The target is the iron transporter FeoA from the Terrabacteria group.

Target sequence: MYLCDGTVGNSYKVKEIKLPINIEKRLEALGMTQGTPIEVLNSKGHGILIVKIRGTRFALGRNITKNILVG

Starting nanobody binder, numbered sequentially along the chain: EVQLVESGGGVVQPGGSLRLSCAASGFDISGGFVYWYRQAAGIERELIASIDFKGRTDYVDSVKGRFTISRDNSENTMYLQMNSLRAEDTGLYYCASDRIPLMDDRFVFDFYWGQGTLVTVSS

Structure prediction before any mutation:
């Protein structure tokens, strides 16, 4: 499943980031590495999610969340 | 709505020059990174140049010294000056942009592509 379909209150582990390598590395610098839990804190609709990664909150847009495979 | 539109591609002889433009609408390029990618036939898109929000540039070795990325924040437009063009530079050139992720959930990190402009280097 993709992160954009994640539900508020759940955590998901990153399986694959299907974005250009430079964007993938930017996300990894935020702590988004394989196996890292991503907690979905809130949804702003349209695939925009407020997530918590390694204790820090980020708002991620749909073009990011629709391309992150999670489990 | 966010839109990136590339222009300036065309046919040029080896050793020639082209200047590509990328006009942005729906967001301000000054707050993020701006990129040029290229895609040769049968190959995945590769990042070739970037410029950050402070104007710091980075290039892959294959274009360093020949290509120059720049931007005009007042026109919300970015450029790629390509000099000393070679046959291996042939491909589709895409601009792209992201917004810098912030620890404040009011600022959304996202990523956008243009449609591409074709550059053909042939004798």
């Amino acid at each position: 499943m993709y992160l954009c379909d994640g539900t508020v209150g759940n955590s998901y582990k990153v399986k694959e980031i299907k974005l250009p390598i430079n964007i993938e590395k930017r996300l990894e610098a935020l702590g988004m590495t394989q196996g890292t839990p991503i907690e979905v804190l809130n949804s702003k609709g349209h695939g925009i999610l407020i997530v918590k990664i390694r204790g820090t909150r980020f708002a991620l847009g749909r073009n990011i969340t629709k391309n992150i495979l999670v489990g | 709505e966010v839109q990136l539109v590339e222009s300036g591609g065309g046919v040029v002889q080896p050793g020639g020059s082209l200047r590509l433009s990328c006009a942005a609408s729906g967001f301000d390029i000054s707050g993020g990174f701006v990129y040029w990618y290229r895609q040769a036939a049968g190959i995945e898109r590769e990042l070739i140049a970037s410029i950050d929000f402070k104007g710091r540039t980075d290039y892959v070795d294959s274009v360093k010294g020949r290509f120059t990325i720049s931007r005009d924040n007042s026109e919300n437009t970015m450029y790629l000056q390509m000099n000393s063009l070679r046959a291996e530079d042939t491909g589709l050139y895409y601009c792209a942009s992201d917004r810098i992720p912030l620890m404040d959930d009011r600022f959304v990190f996202d990523f956008y592509w243009g449609q591409g402009t074709l550059v053909t280097v042939s004798s």

All structures and binding outcomes here are predicted, not measured.

## Mutant 1

The starting binder, which has no reliable modelled pose, receives four swaps: tyrosine 35 to methionine, methionine 103 to valine, aspartate 110 to asparagine and tyrosine 112 to lysine. The predicted outcome is a decline in binding. No pose emerges to explain why, and the starting binder remains the parent sequence, the best design so far.

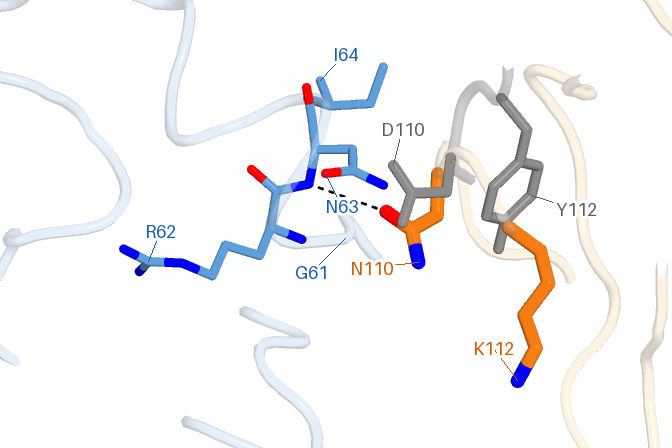
Aspartate 110 to asparagine and tyrosine 112 to lysine near target Gly61 through Ile64, with old side chains gray, new ones orange and target residues blue. Each close-up shows one of several predicted models, with close polar atoms joined by dashes; only those that persist from model to model count as bonds in the text.

## Mutant 2

This mutant changes aspartate 98 to tyrosine, proline 101 to tyrosine and arginine 106 to glutamate, all CDR3 positions without defined contacts. The prediction is enhanced binding, and it becomes the parent sequence.

A credible pose appears: Tyr98 lies against target Ile23 and Arg26, while Glu106 meets target Ile50 and forms a salt bridge with Arg57. Tyr101 has no consistent partner. Aromatic packing and charge complementarity probably help, though neither is isolated.

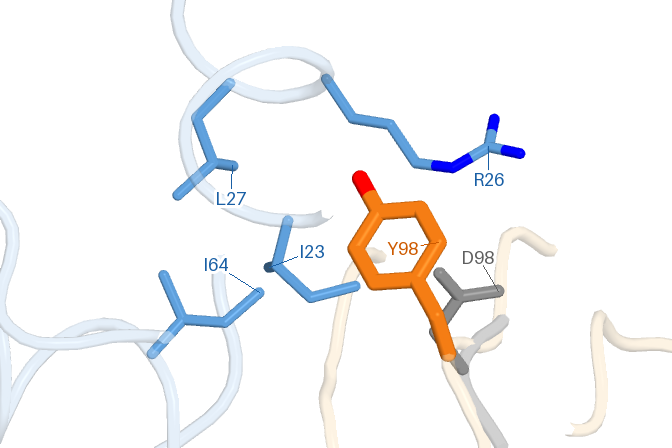
Aspartate 98 to tyrosine, with target Ile23, Arg26, Leu27 and Ile64.

## Mutant 3

The swaps are phenylalanine 33 to serine, tyrosine 35 to valine and phenylalanine 107 to tryptophan. Phe33 rests on target Arg26, Tyr35 contacts target Ile23 and hydrogen-bonds to Arg26, and Phe107 grazes target Ala59. The complex is predicted to be much looser, so the parent sequence stands. No dependable pose remains, plausibly because two CDR1 rings no longer cover the target helix.

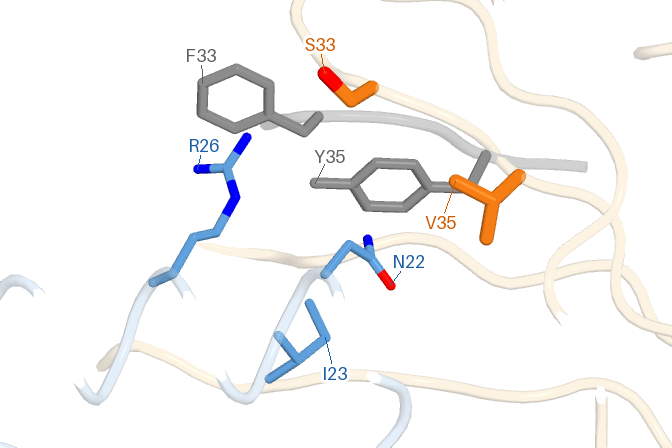
Tyrosine 35 to valine and phenylalanine 33 to serine, with target Asn22, Ile23 and Arg26.

## Mutant 4

The binder changes valine 108 to tyrosine, phenylalanine 111 to histidine and tyrosine 112 to leucine. Val108 contacts target Ala59, Phe111 covers target Pro20 and Ile23 and makes a backbone hydrogen bond to Asn63, and Tyr112 brushes that asparagine. Given these swaps, expected binding is greatly diminished, and they are dropped. The pose becomes uncertain, perhaps through crowding at 108 or added polarity at 111.

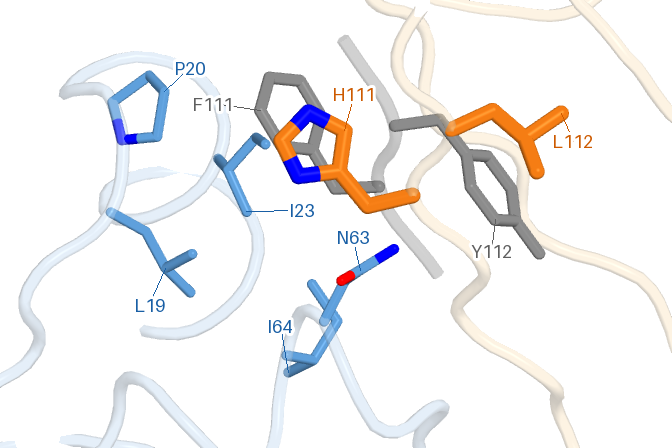
Phenylalanine 111 to histidine and tyrosine 112 to leucine, with target Pro20, Ile23 and Asn63.

## Mutant 5

A single swap, tyrosine 112 to asparagine, replaces a ring that only brushes target Asn63. With it, predicted binding improves, and the swap is kept. Asn112 touches the same residue just as lightly, and binder Phe111 loses its backbone hydrogen bond, so the contacts do not explain the gain.

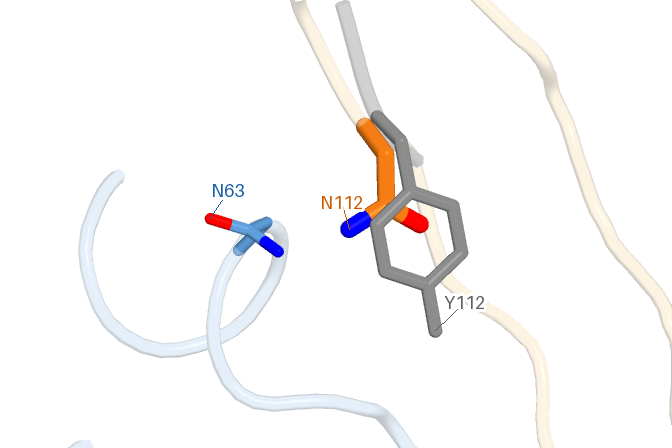
Tyrosine 112 to asparagine, with target Asn63.

## Mutant 6

Four swaps are made: tyrosine 35 to arginine, phenylalanine 109 to leucine, aspartate 110 to asparagine and phenylalanine 111 to isoleucine. Tyr35 and Phe111 both contact target Ile23, Phe109 meets target Leu30 and Phe58, and Asp110 hydrogen-bonds to the target backbone at Asn63 and Ile64. The computed outcome is a steep decline, and none is retained. The pose is unresolved, but repulsion between binder Arg35 and target Arg26 may contribute.

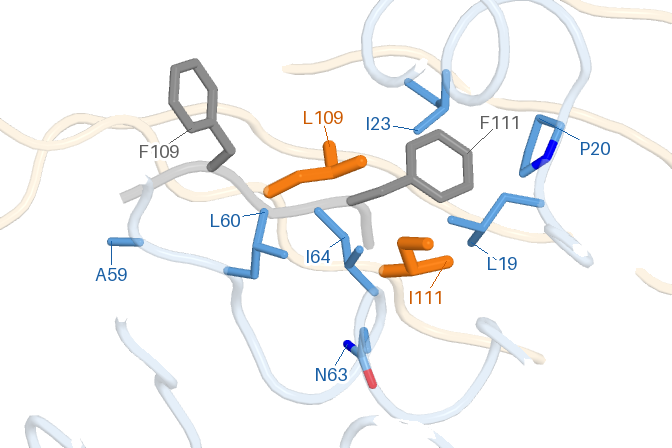
Phenylalanine 109 to leucine and phenylalanine 111 to isoleucine, with target Pro20, Ile23, Ala59 and Leu60.

## Mutant 7

This mutant combines glycine 32 to alanine, methionine 103 to tyrosine and phenylalanine 109 to leucine. Gly32 has no stable contact, Met103 lies against target Lys44 and Ile48, and Phe109 pairs its backbone with target Ala59 and Gly61. The prediction is stronger binding, and all three carry forward.

Ala32 stays unengaged, Tyr103 keeps both partners, and Leu109 preserves the backbone bonds while trading target Leu30 and Phe58 for Leu60. Binder Asp104 and Val108 gain packing against target Lys44 and Ile48 respectively, suggesting a better-seated loop.

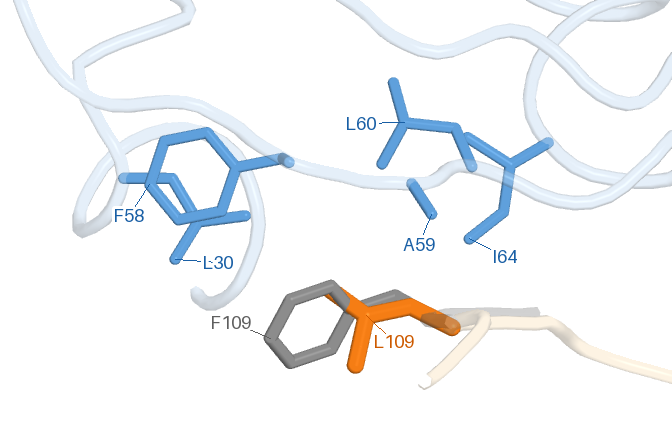
Phenylalanine 109 to leucine, with target Leu30, Phe58 and Leu60.

## Mutant 8

The swap is phenylalanine 107 to arginine, at a position that grazes target Ala59. The modelled complex is about as tight as with the parent sequence, which is retained. Arg107 makes the same marginal contact, which probably explains the tolerance for such different side chains.

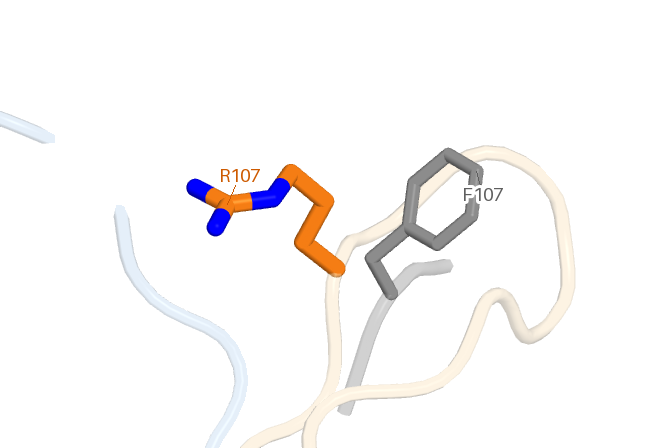
Phenylalanine 107 to arginine, with no target residue near enough to draw.

## Mutant 9

Changing leucine 109 to glutamate affects the packing against target Leu60, between the backbone bonds to Ala59 and Gly61. Given this swap, expected binding is sharply diminished, and leucine stays. The pose shifts, Glu109 loses those bonds, and binder Asp110 loses its packing against target Asn63. A carboxylate is probably costly to bury in this nonpolar site.

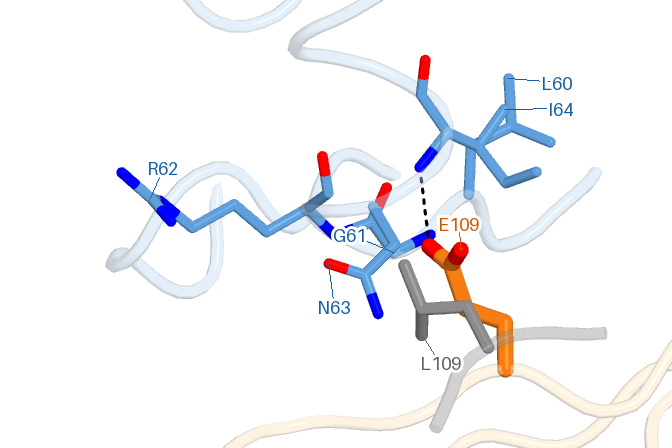
Leucine 109 to glutamate, with target Leu60 through Ile64 and the old binder overlaid on the new pose.

## Mutant 10

Swapping tyrosine 35 to threonine replaces the side chain that engages target Ile23 and Arg26. With threonine, predicted binding weakens greatly, and the swap is discarded. Thr35 only skims target Asn22, although binder Leu109 gains contact with target Ile64. Threonine has a hydroxyl but apparently lacks the reach to reproduce tyrosine's packing and hydrogen bond.

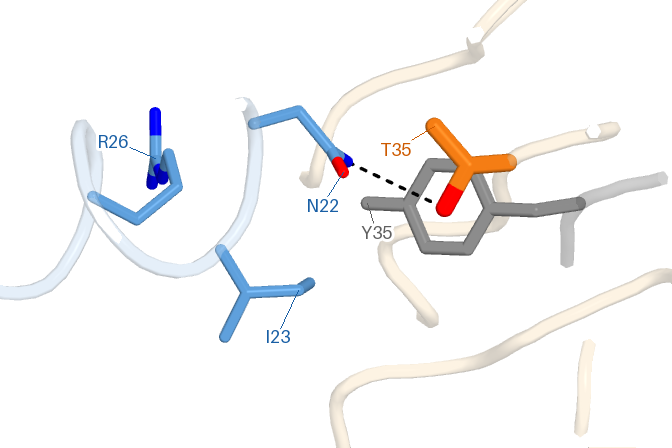
Tyrosine 35 to threonine, with target Asn22, Ile23 and Arg26.

## Mutant 11

The changes are phenylalanine 33 to lysine, tyrosine 35 to glycine, tyrosine 101 to alanine and phenylalanine 107 to tryptophan. The first two residues engage target Arg26, while the others lightly touch target Ile48 and Ala59 respectively. The predicted outcome is a large decline, leaving the parent sequence unchanged. The binder cannot be placed reliably, again consistent with a need for the CDR1 rings.

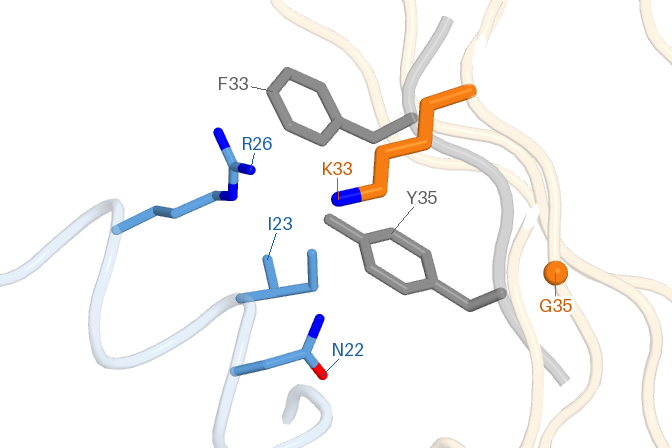
Tyrosine 35 to glycine and phenylalanine 33 to lysine, with target Asn22, Ile23 and Arg26.

## Mutant 12

This mutant carries aspartate 52 to serine, lysine 54 to arginine, aspartate 104 to arginine and phenylalanine 107 to arginine. The two CDR2 residues lack lasting contacts, Asp104 forms a salt bridge with target Lys44, and Phe107 grazes target Ala59. The prediction is enhanced binding, and this becomes the parent sequence.

Ser52 and Arg54 remain unengaged, Arg104 and Arg107 make only glancing contacts, and binder Leu109 gains packing against target Ile64. With a salt bridge lost, the contacts give no clear explanation.

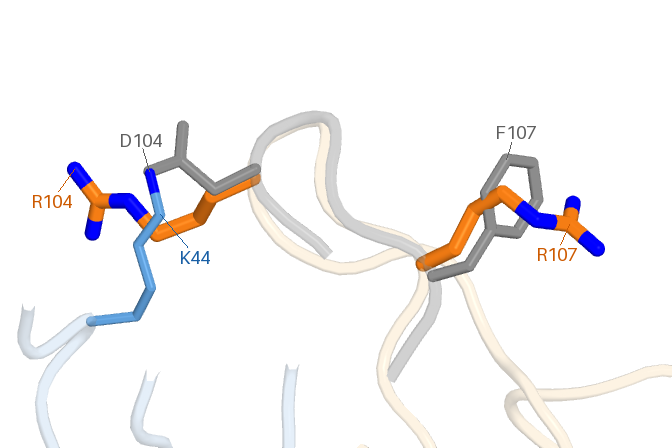
Aspartate 104 to arginine and phenylalanine 107 to arginine, with target Lys44.

## Mutant 13

The swaps are tyrosine 98 to glutamate, leucine 109 to phenylalanine and asparagine 112 to tyrosine. Tyr98 covers target Ile23 and Arg26, Leu109 meets target Leu60 and Ile64, and Asn112 brushes target Asn63. The complex is predicted to be looser, and the mutant is set aside.

Glu98 still touches target Ile23 and forms a salt bridge with Arg26, but binder Phe33 and Tyr35 lose their hold on that helix. The new charge pair seemingly fails to replace the aromatic contacts, though the other swaps may contribute.

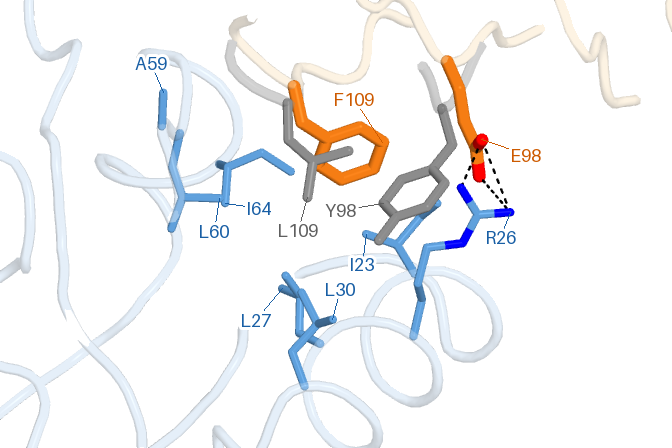
Leucine 109 to phenylalanine and tyrosine 98 to glutamate, with target Ile23, Arg26, Leu60 and Ile64.

## Mutant 14

Here the swaps are tyrosine 98 to aspartate, arginine 104 to aspartate, leucine 109 to phenylalanine and asparagine 112 to tyrosine. Arg104 skims target Lys44, and the other three start with the same contacts as before. Given these swaps, expected binding is much diminished, and none is kept.

Asp98 and Asp104 form salt bridges with target Arg26 and Lys44 respectively. However, binder Phe33 and Tyr35 lose their helix packing and Glu106 loses its own bridge to target Lys44, so the new pairs appear to displace existing interactions.

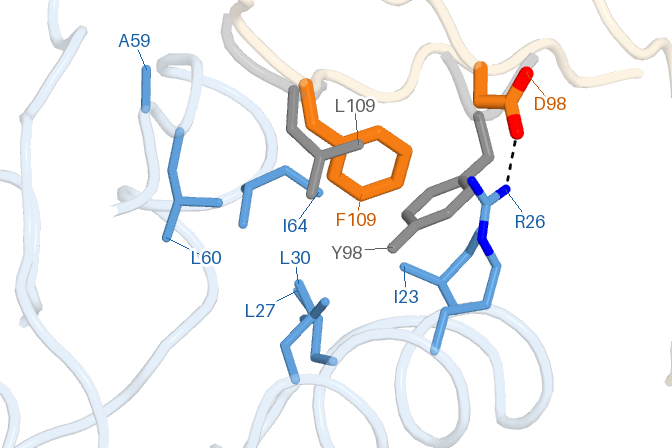
Leucine 109 to phenylalanine and tyrosine 98 to aspartate, with target Ile23, Arg26, Leu27 and Ile64.

## Mutant 15

Four swaps are made: tyrosine 35 to glutamate, tyrosine 101 to isoleucine, leucine 109 to valine and asparagine 112 to threonine. Tyr35 engages target Ile23 and Arg26, Leu109 contacts target Leu60 and Ile64, and the others are peripheral. The computed outcome is a large decline, so the parent sequence stands. No trustworthy pose results, possibly reflecting reduced packing at 35 and 109.

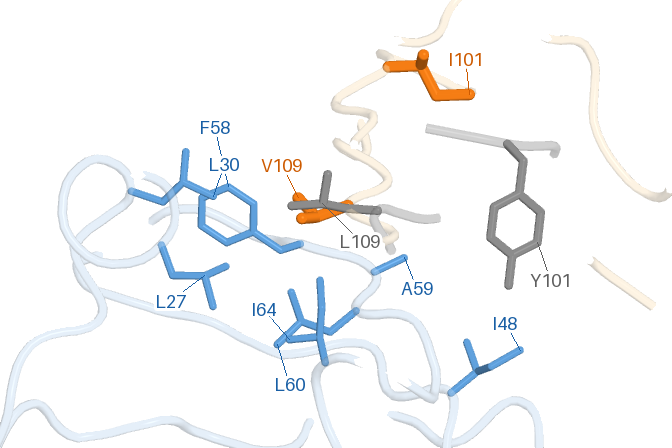
Leucine 109 to valine and tyrosine 101 to isoleucine, with target Ile48, Leu60 and Ile64.

## Mutant 16

This mutant alters three rings around target Arg26: phenylalanine 33 to methionine, tyrosine 35 to arginine and tyrosine 98 to phenylalanine. The prediction is greatly reduced binding, and the swaps are dropped. Met33 disengages, Phe98 scarcely reaches the target arginine, and Arg35 puts a like charge beside it. Binder Phe111 also leaves target Pro20. Repulsion and lost packing probably combine.

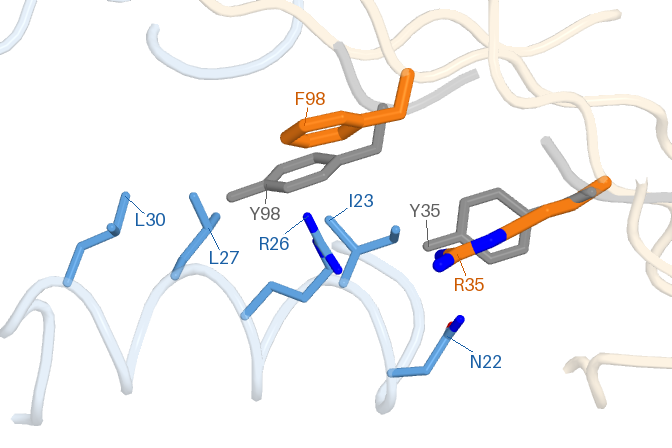
Tyrosine 35 to arginine and tyrosine 98 to phenylalanine, with target Ile23 and Arg26.

## Mutant 17

The swap is arginine 99 to tyrosine, at a position without persistent target contact. The complex is predicted to be tighter, and the swap joins the parent sequence. Tyr99 only grazes target Asn63, and binder Leu109 loses its packing against target Ile64, so direct contacts leave the gain unexplained.

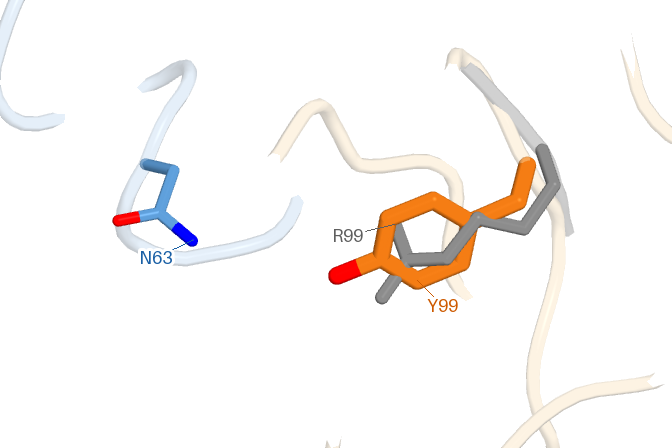
Arginine 99 to tyrosine, with target Asn63.

## Mutant 18

Changing valine 108 to serine replaces a side chain nestled against target Ile48, Ala59 and Leu60. Given this swap, expected binding is severely diminished, and valine stays. No reliable pose survives, suggesting that small, polar serine cannot cover this hydrophobic patch.

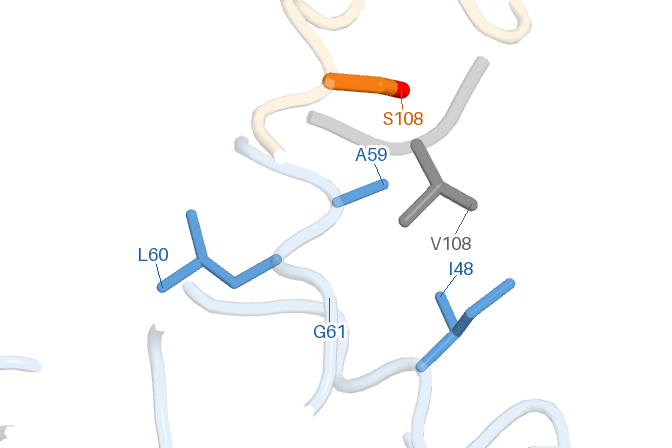
Valine 108 to serine, with target Ile48, Ala59, Leu60 and Gly61.

## What the predictions favor

The best design is mutant 17, which inherits the swaps of mutants 2, 5, 7 and 12. It has a confidently modelled interface and far better predicted binding than the start.

Final sequence: EVQLVESGGGVVQPGGSLRLSCAASGFDISGAFVYWYRQAAGIERELIASISFRGRTDYVDSVKGRFTISRDNSENTMYLQMNSLRAEDTGLYYCASYYIYLYRDERVLDFNWGQGTLVTVSS

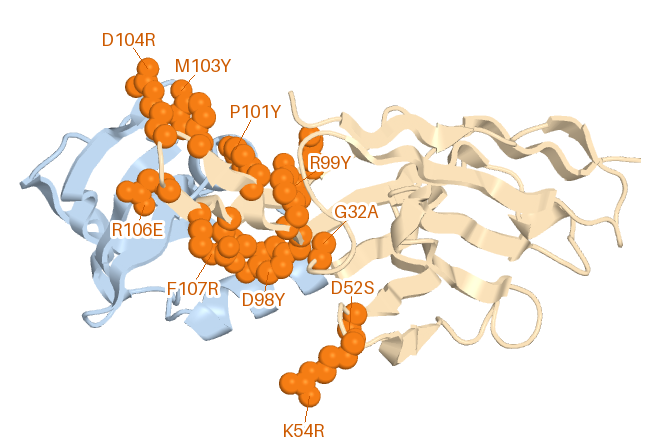
The final complex, with the target pale blue, the binder pale orange and side chains that differ from the start as orange spheres.

The predictions favor aromatic cover for target Ile23 and Arg26, supplied by binder Phe33, Tyr35 and Tyr98. Only Tyr35 is tested alone, and every mutant replacing it fares worse. Nearby, binder Phe111 and framework Tyr37 and Trp113 surround target Pro20.

In CDR3, they favor hydrophobic Val108 and Leu109 against the target's strand residues, with Leu109 bonded backbone to backbone with target Ala59 and Gly61. Binder Asp110 hydrogen-bonds to the target backbone from Arg62 to Ile64, Glu106 pairs with target Lys44 and Arg57, and Tyr103 covers target Lys44 and Ile48. Binder position 107 accepts either phenylalanine or arginine.

The predictions disfavor small or charged residues at binder position 35, serine at 108, glutamate at 109, and salt bridges gained at the expense of aromatic packing around target Arg26.